Nanobody mutations and an HTH merR-type domain-containing protein

The target is an HTH merR-type domain-containing protein: MTQTTSSPASAPHSEAHRDGPLPRQRRTYTIGELAKMFEVTNRTIRFYEQEGLLAPERRGQTRIYSEKDRVRLKLTLRGKRLGFSLAEIREVVMMYDAMPDGNRRQLKRLLEILANKRADLEQQLEDIRLMQLDIDDVERRARDVLASLGDEAND

The starting nanobody, numbered sequentially along the chain, is: QVQLQESGGGLVQAGGSLRLSCAASGNTYNIDFMGWYRQAPGKEREFVAGILLDMFTLYADSVKGRFTISRDNAKNTVYLQMNSLKPEDTAVYYCAVAYFGGGSPRGAMDYWGQGTQVTVSS

Backbone model:
Amino acid sequence: MTQTTSSPASAPHSEAHRDGPLPRQRRTYTIGELAKMFEVTNRTIRFYEQEGLLAPERRGQTRIYSEKDRVRLKLTLRGKRLGFSLAEIREVVMMYDAMPDGNRRQLKRLLEILANKRADLEQQLEDIRLMQLDIDDVERRARDVLASLGDEAND
Amino acid sequence: QVQLQESGGGLVQAGGSLRLSCAASGNTYNIDFMGWYRQAPGKEREFVAGILLDMFTLYADSVKGRFTISRDNAKNTVYLQMNSLKPEDTAVYYCAVAYFGGGSPRGAMDYWGQGTQVTVSS
């Protein structure tokens, strides 16, 4: 089943550059367009810019975001959803910045990052399961005490 | 929802080139994987090339060095430039997309195009 989202604006063009002048300008975005596209606030986008994850161009007082910035924001939000720290998110974004067409080594590094996060999540699930067992034990002991006190004594 | 339309298939002599296009419409900005698969008569559908997380271009070993995948985000279009074509490249080529967390079975594509025929004569 596909996830339903708001209809986005027209998609940006590819990163490929051609020899000679381009017939049209590269796709750019306002902060409001990016915010709507990814269903986040302008404040969220400005926070990631402050953290160095986005690098908009300034034209007067207006921030103009590139196609690279759209990808950086997408990667950031994917990492946030998976519970990555800001430092982990920065590593993925820097990977994109350094080699936009990744290679086998970069893909293996991404797989290592994901494996570490999966192990972290599995540990969290185990901790929750153990807490549930502790709750069960406390409940059992409490019910035993209640039974030893009798109904009329307690009501 | 995403709709995919392939074009650019046809008949070509061995050693020749074709450029396939896949135009996507609908909710295209959150696509995590977009790429090409192919299916020859009597064979299973196989991966050809794809773009993962807007970061990685991936190729099947059989097409490396001959095929190039690219994306024009302004047109929501992915291209497959196929050079040095061989008769064994003959197949129906399908465009496919996936969203991570999209609800499809693990490893399955969320949407497929209808396919475009590529025929390479010897």

All structures and outcomes here come from computation, not from experiment.

1. Would the Y29M/L53V/F56N/T57K design be expected to bind less well than the starting nanobody, the first reference? Yes, far less well. In the reference, Y29 in CDR1 rests on target M37 and R70, and F56 in CDR2 on target G102, Q106, L107 and L110, while L53 and T57 only graze the surface. The variant has no reliable placement, and no single mutation can be blamed.

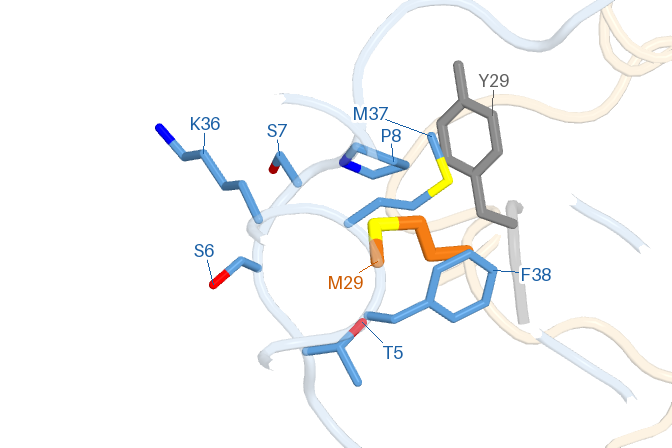
Y29M overlaid on the reference pose near target K36, M37 and F38, with the old side chain gray, the new one orange and target residues blue. Throughout, dashed lines are the polar contacts of just the one model drawn; only those that persist from model to model count as bonds in the text.

2. Would the F56L design be preferred over the reference for engaging the target? No, the reference is predicted to bind far better. Leucine keeps the position hydrophobic, yet no convincing complex forms. The patch around target L107 and L110 may need the broad, flat face of a ring.

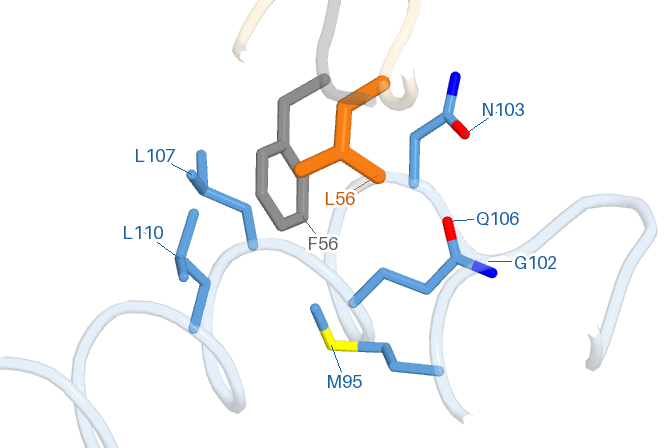
F56L beside target G102, Q106, L107 and L110.

3. Does the Y29K/I31L/L53A/F100W design bind more tightly than the reference in the prediction? No; modelled binding is much weaker. The backbones of binder Y29, I31 and F100 originally hydrogen-bond to target R70, K74 and R78's neighbour R81, respectively, but the variant's position is uncertain. A lysine may be unwelcome near these positive residues, though its effect is not isolated.

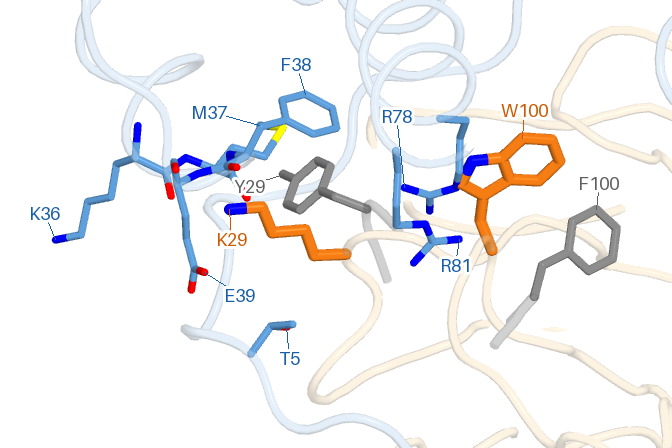
Y29K and F100W overlaid on the reference pose, with target M37, F38, R78 and R81.

4. Does L53E reduce the binder's predicted affinity? Yes, sharply. Binder L53 in CDR2 only brushes target V71, L75 and L110, yet glutamate leaves no dependable binding mode. A likely cause is the cost of placing a charge among these hydrophobic side chains.

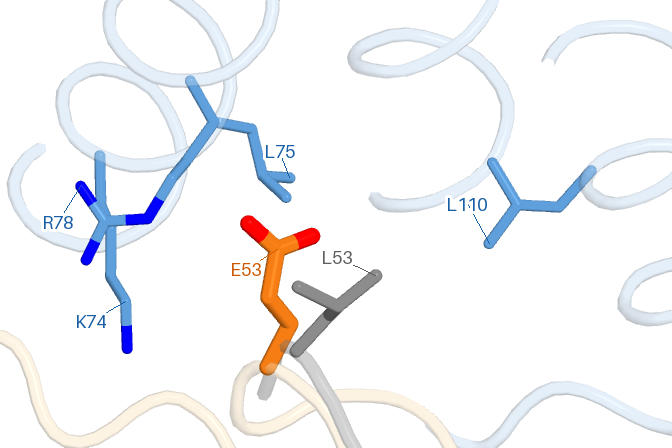
L53E overlaid on the reference pose near target K74, L75, R78 and L110.

5. Would the S104D design bind less well than the reference, as modelled? No, it is predicted to bind better, and it becomes the reference. The binder shifts, but neither serine nor aspartate at this CDR3 position keeps a consistent contact with the target, so the contacts do not explain the gain.

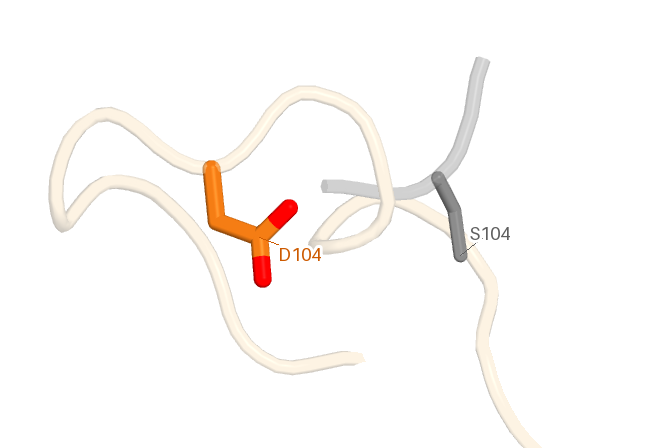
S104D with the earlier binder overlaid on the variant's pose and no target residue near enough to draw.

6. Would the F56I design be favored over the reference? No, the reference has much stronger computed binding. Exchanging the ring that lies on target G102, Q106, L107 and L110 for a branched chain leaves the binder without a clear position. As with leucine, hydrophobicity alone seems insufficient.

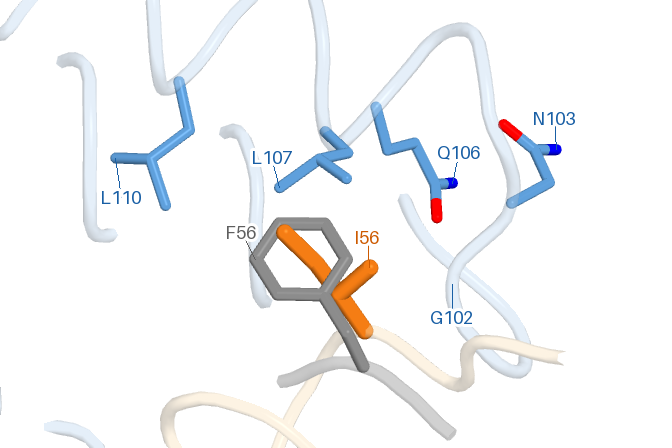
F56I beside target G102, Q106, L107 and L110.

7. Is the I31D/D32Y/M55V/T57S design predicted to bind more tightly than the reference? No; it comes out far weaker. Binder D32 gives up the charge that pairs with target K74 and R78, and valine shortens the side chain that reaches target L75, V92, M95 and Y96. Either could explain why no reliable complex emerges, as could the other two mutations.

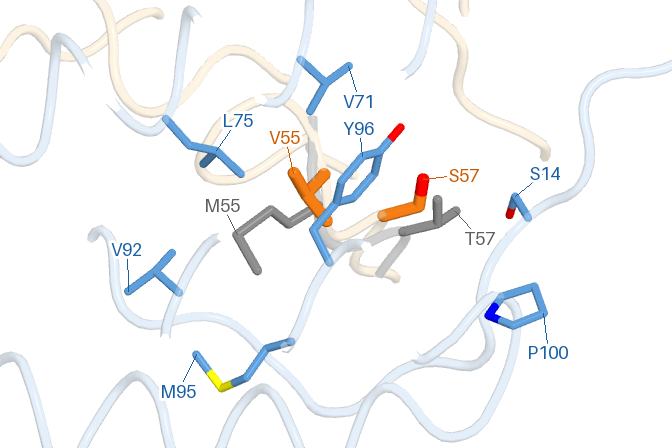
M55V and T57S with target L75, V92, M95, Y96 and P100.

8. Does N30W lower the binder's computed affinity? No, it leaves it about as is, and the mutation is not kept. This CDR1 position retains its backbone hydrogen bond to target R78, while tryptophan adds packing on target F38, L77 and R78. The binder shifts, and its G101 backbone bonds to target R81. The added contacts bring no clear benefit.

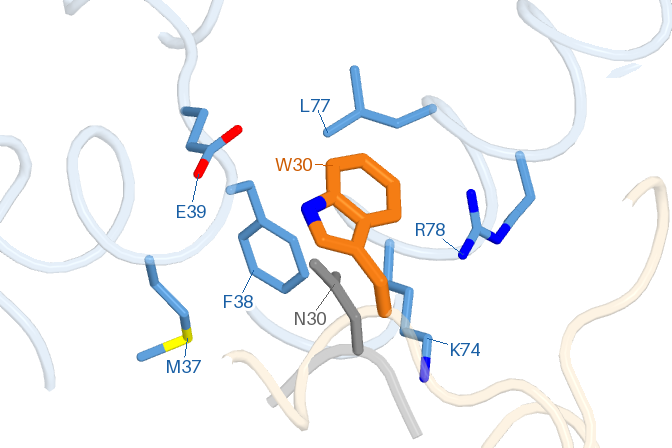
N30W beside target F38, K74, L77 and R78.

9. Would the Y29F/N30S/L58W/G101P design be expected to bind less well than the reference? Yes, by a wide margin. In the reference, Y29 touches target M37, the N30 backbone bonds to target R78, L58 lies on target L107, and G101 skims target R81. The variant cannot be placed with confidence. Tryptophan's bulk or proline's rigidity might be responsible, but the effects cannot be separated.

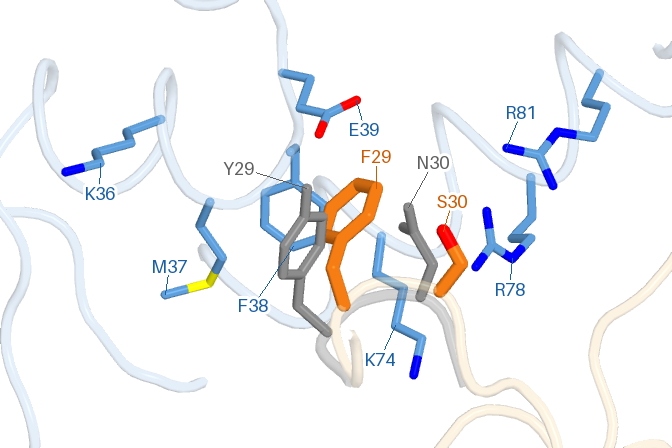
Y29F and N30S near target M37, F38, K74 and R78.

10. Would the D54N design be preferred for engaging the target? No, the reference is modelled to bind far better. Binder D54 in CDR2 forms salt bridges with target R70 and K74 and sits against target V71. Asparagine is similar in size but neutral, and it yields no trustworthy pose, suggesting that the charge is what matters.

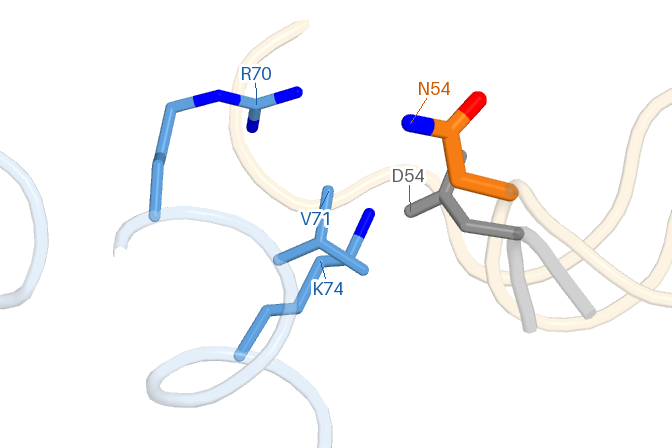
D54N beside target R70, V71 and K74.

11. Does the M55F design bind more tightly than the reference in the prediction? Yes, modelled binding is tighter, and this design, which keeps S104D, becomes the reference. Like methionine, phenylalanine at this CDR2 position contacts target L75, M95 and Y96. It trades contact with target V92 and a backbone bond to target G102 for packing on target P100 and G102. The binder shifts, and its T57 gains a backbone bond with target D101. The ring may fill this hydrophobic patch better.

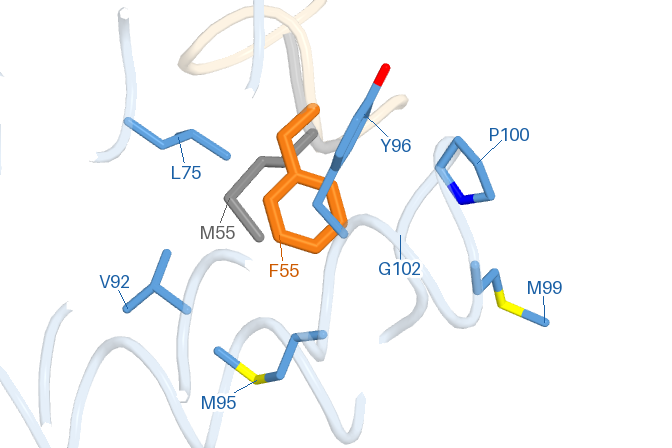
M55F among target L75, V92, M95, Y96, P100 and G102.

12. Does N30W reduce predicted affinity now that the binder carries F55? No, it again makes little difference, and the reference stays. The pose moves, and tryptophan adds packing on target F38, L77 and R78 to the existing backbone bond with R78. The contacts do not show why this earns nothing.

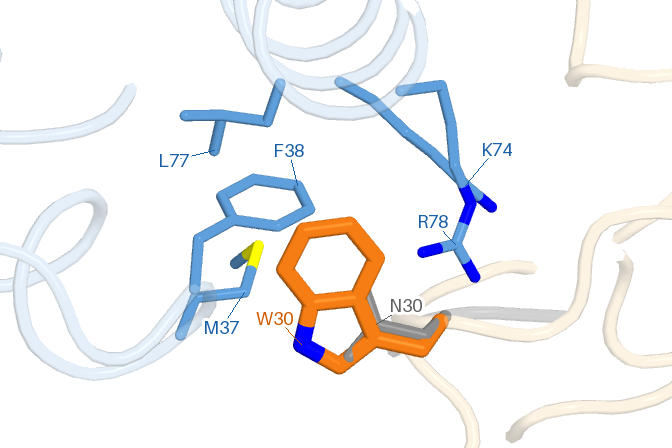
N30W near target M37, F38, L77 and R78.

13. Would the Y29T/I31H/D32G/L53I design be expected to bind less well than the reference? Yes, much less well. The CDR1 mutations alter a stretch that touches target M37, hydrogen-bonds to target K74 and forms a salt bridge with target R78, while L53I reshapes a marginal contact. No credible bound arrangement results. Glycine cannot make that salt bridge, which may be part of the cause.

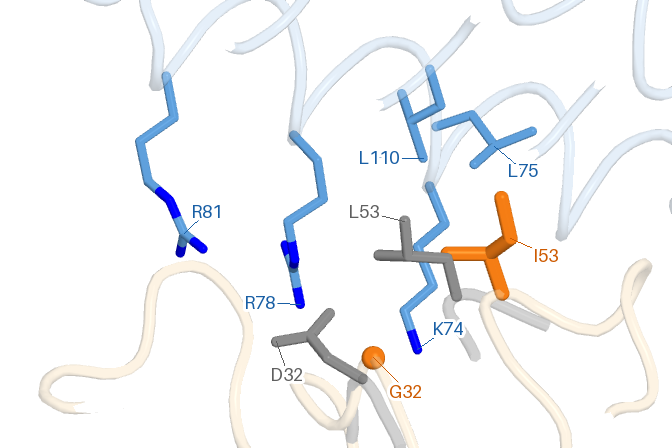
L53I and D32G overlaid on the reference pose near target K74, L75, R78 and L110.

14. Would the N30W/G101F/D104S/M109T design be preferred over the reference? Yes, it is predicted to bind better, and all four mutations are carried forward, undoing S104D. Binder W30 keeps its backbone bond and adds packing on target F38, K74, L77 and R78. In CDR3, F101 exchanges glycine's backbone bond to target R81 for packing on target R78, R81 and L82, while positions 104 and 109 still make no lasting contact. As the pose shifts, binder L52 meets target L107, and binder F55 and T57 leave target P100 and D101 to form backbone bonds with target G102. Since N30W alone changes little, G101F is a plausible contributor, but no design isolates it.

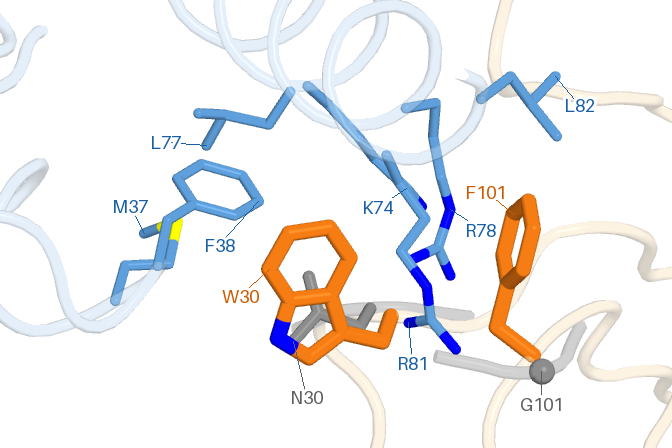
N30W and G101F with target F38, K74, L77, R78, R81 and L82.

15. Is the D32G design computed to bind more tightly than the reference? No; predicted binding is far weaker. The salt bridge from binder D32 to target R78 dwindles to a glancing touch. The binder moves, separating its L52 from target L107 and its F55 from target G102. New contacts with target K74 and R78 do not compensate, so the aspartate probably helps anchor the wider interface.

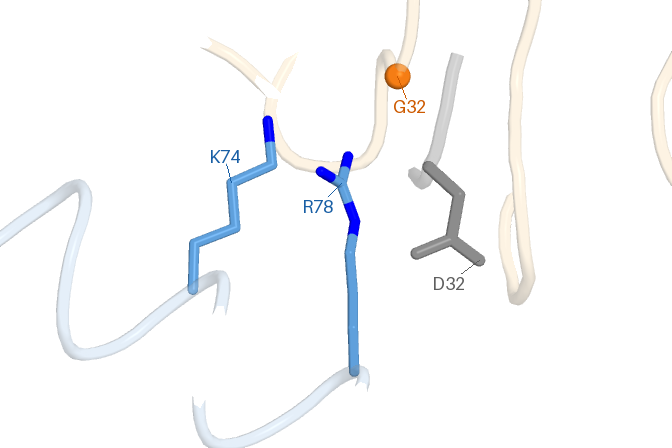
D32G beside target K74 and R78.

16. Does Y29T reduce the binder's modelled affinity? No, it stays about the same, and the reference keeps Y29. Threonine preserves the packing on target M37 and the backbone bond to target K74, and also touches target F38. In the shifted pose, binder D54 gains packing on target K74. A ring appears unnecessary at position 29.

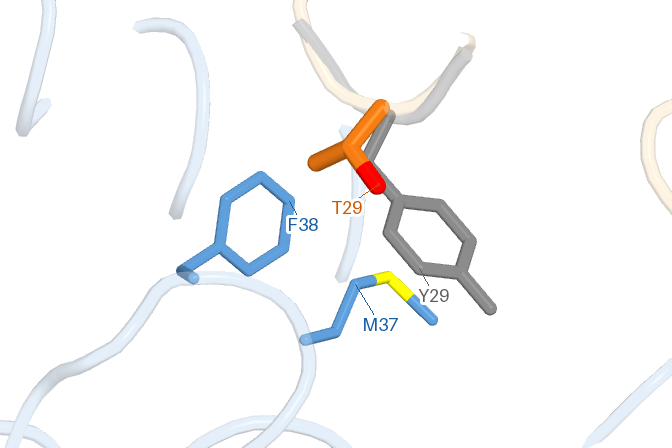
Y29T beside target M37 and F38.

17. Would the L58T design be predicted to bind less well than the reference? Yes, less well, so leucine stays. Binder L58 in CDR2 rests on target L107, a contact that the smaller, more polar threonine fails to hold. Binder L52 also loses target L107, W30 stops packing on target K74, and T57 moves its hydrogen bond from target G102 to D101. Despite new packing by binder D54 and F55, uncovering the target's leucine seems costly.

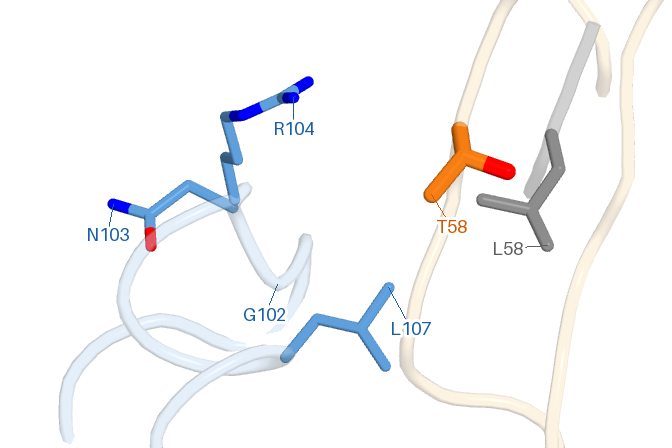
L58T near target G102, N103, R104 and L107.

The best design overall is design 14, which differs from the start by N30W/M55F/G101F/M109T. It is predicted to bind far better than the starting nanobody, with moderate confidence in the modelled interface.

Its sequence is: QVQLQESGGGLVQAGGSLRLSCAASGNTYWIDFMGWYRQAPGKEREFVAGILLDFFTLYADSVKGRFTISRDNAKNTVYLQMNSLKPEDTAVYYCAVAYFFGGSPRGATDYWGQGTQVTVSS

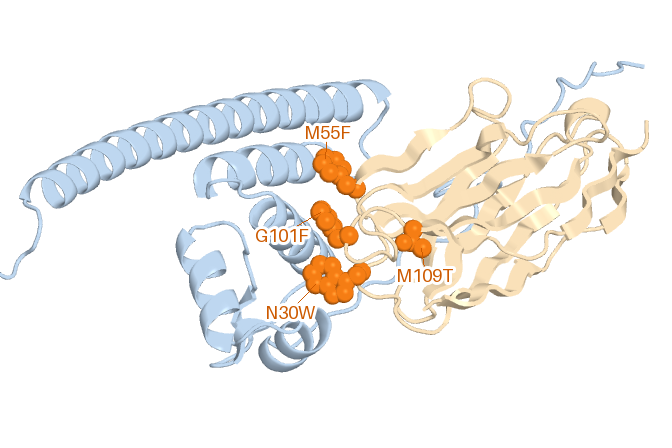
The whole final complex, with the target pale blue, the binder pale orange and side chains that differ from the start as orange spheres.

The predictions favor a binder that meets this target's basic helix with negative charge and its hydrophobic patches with rings. That means aspartate at binder position 32 for target R78 and at 54 for target R70 and K74. It also means phenylalanine at 55 for target L75, M95 and Y96, phenylalanine at 56 for target L107 and L110, and leucine at 58 for target L107. Binder W30 and F101 add packing around target R78, though they are favored only as part of a combination, and position 29 accepts tyrosine or threonine. The predictions argue against removing either aspartate, replacing F56 with an aliphatic residue, putting glutamate at 53 or trading L58 for a small polar side chain.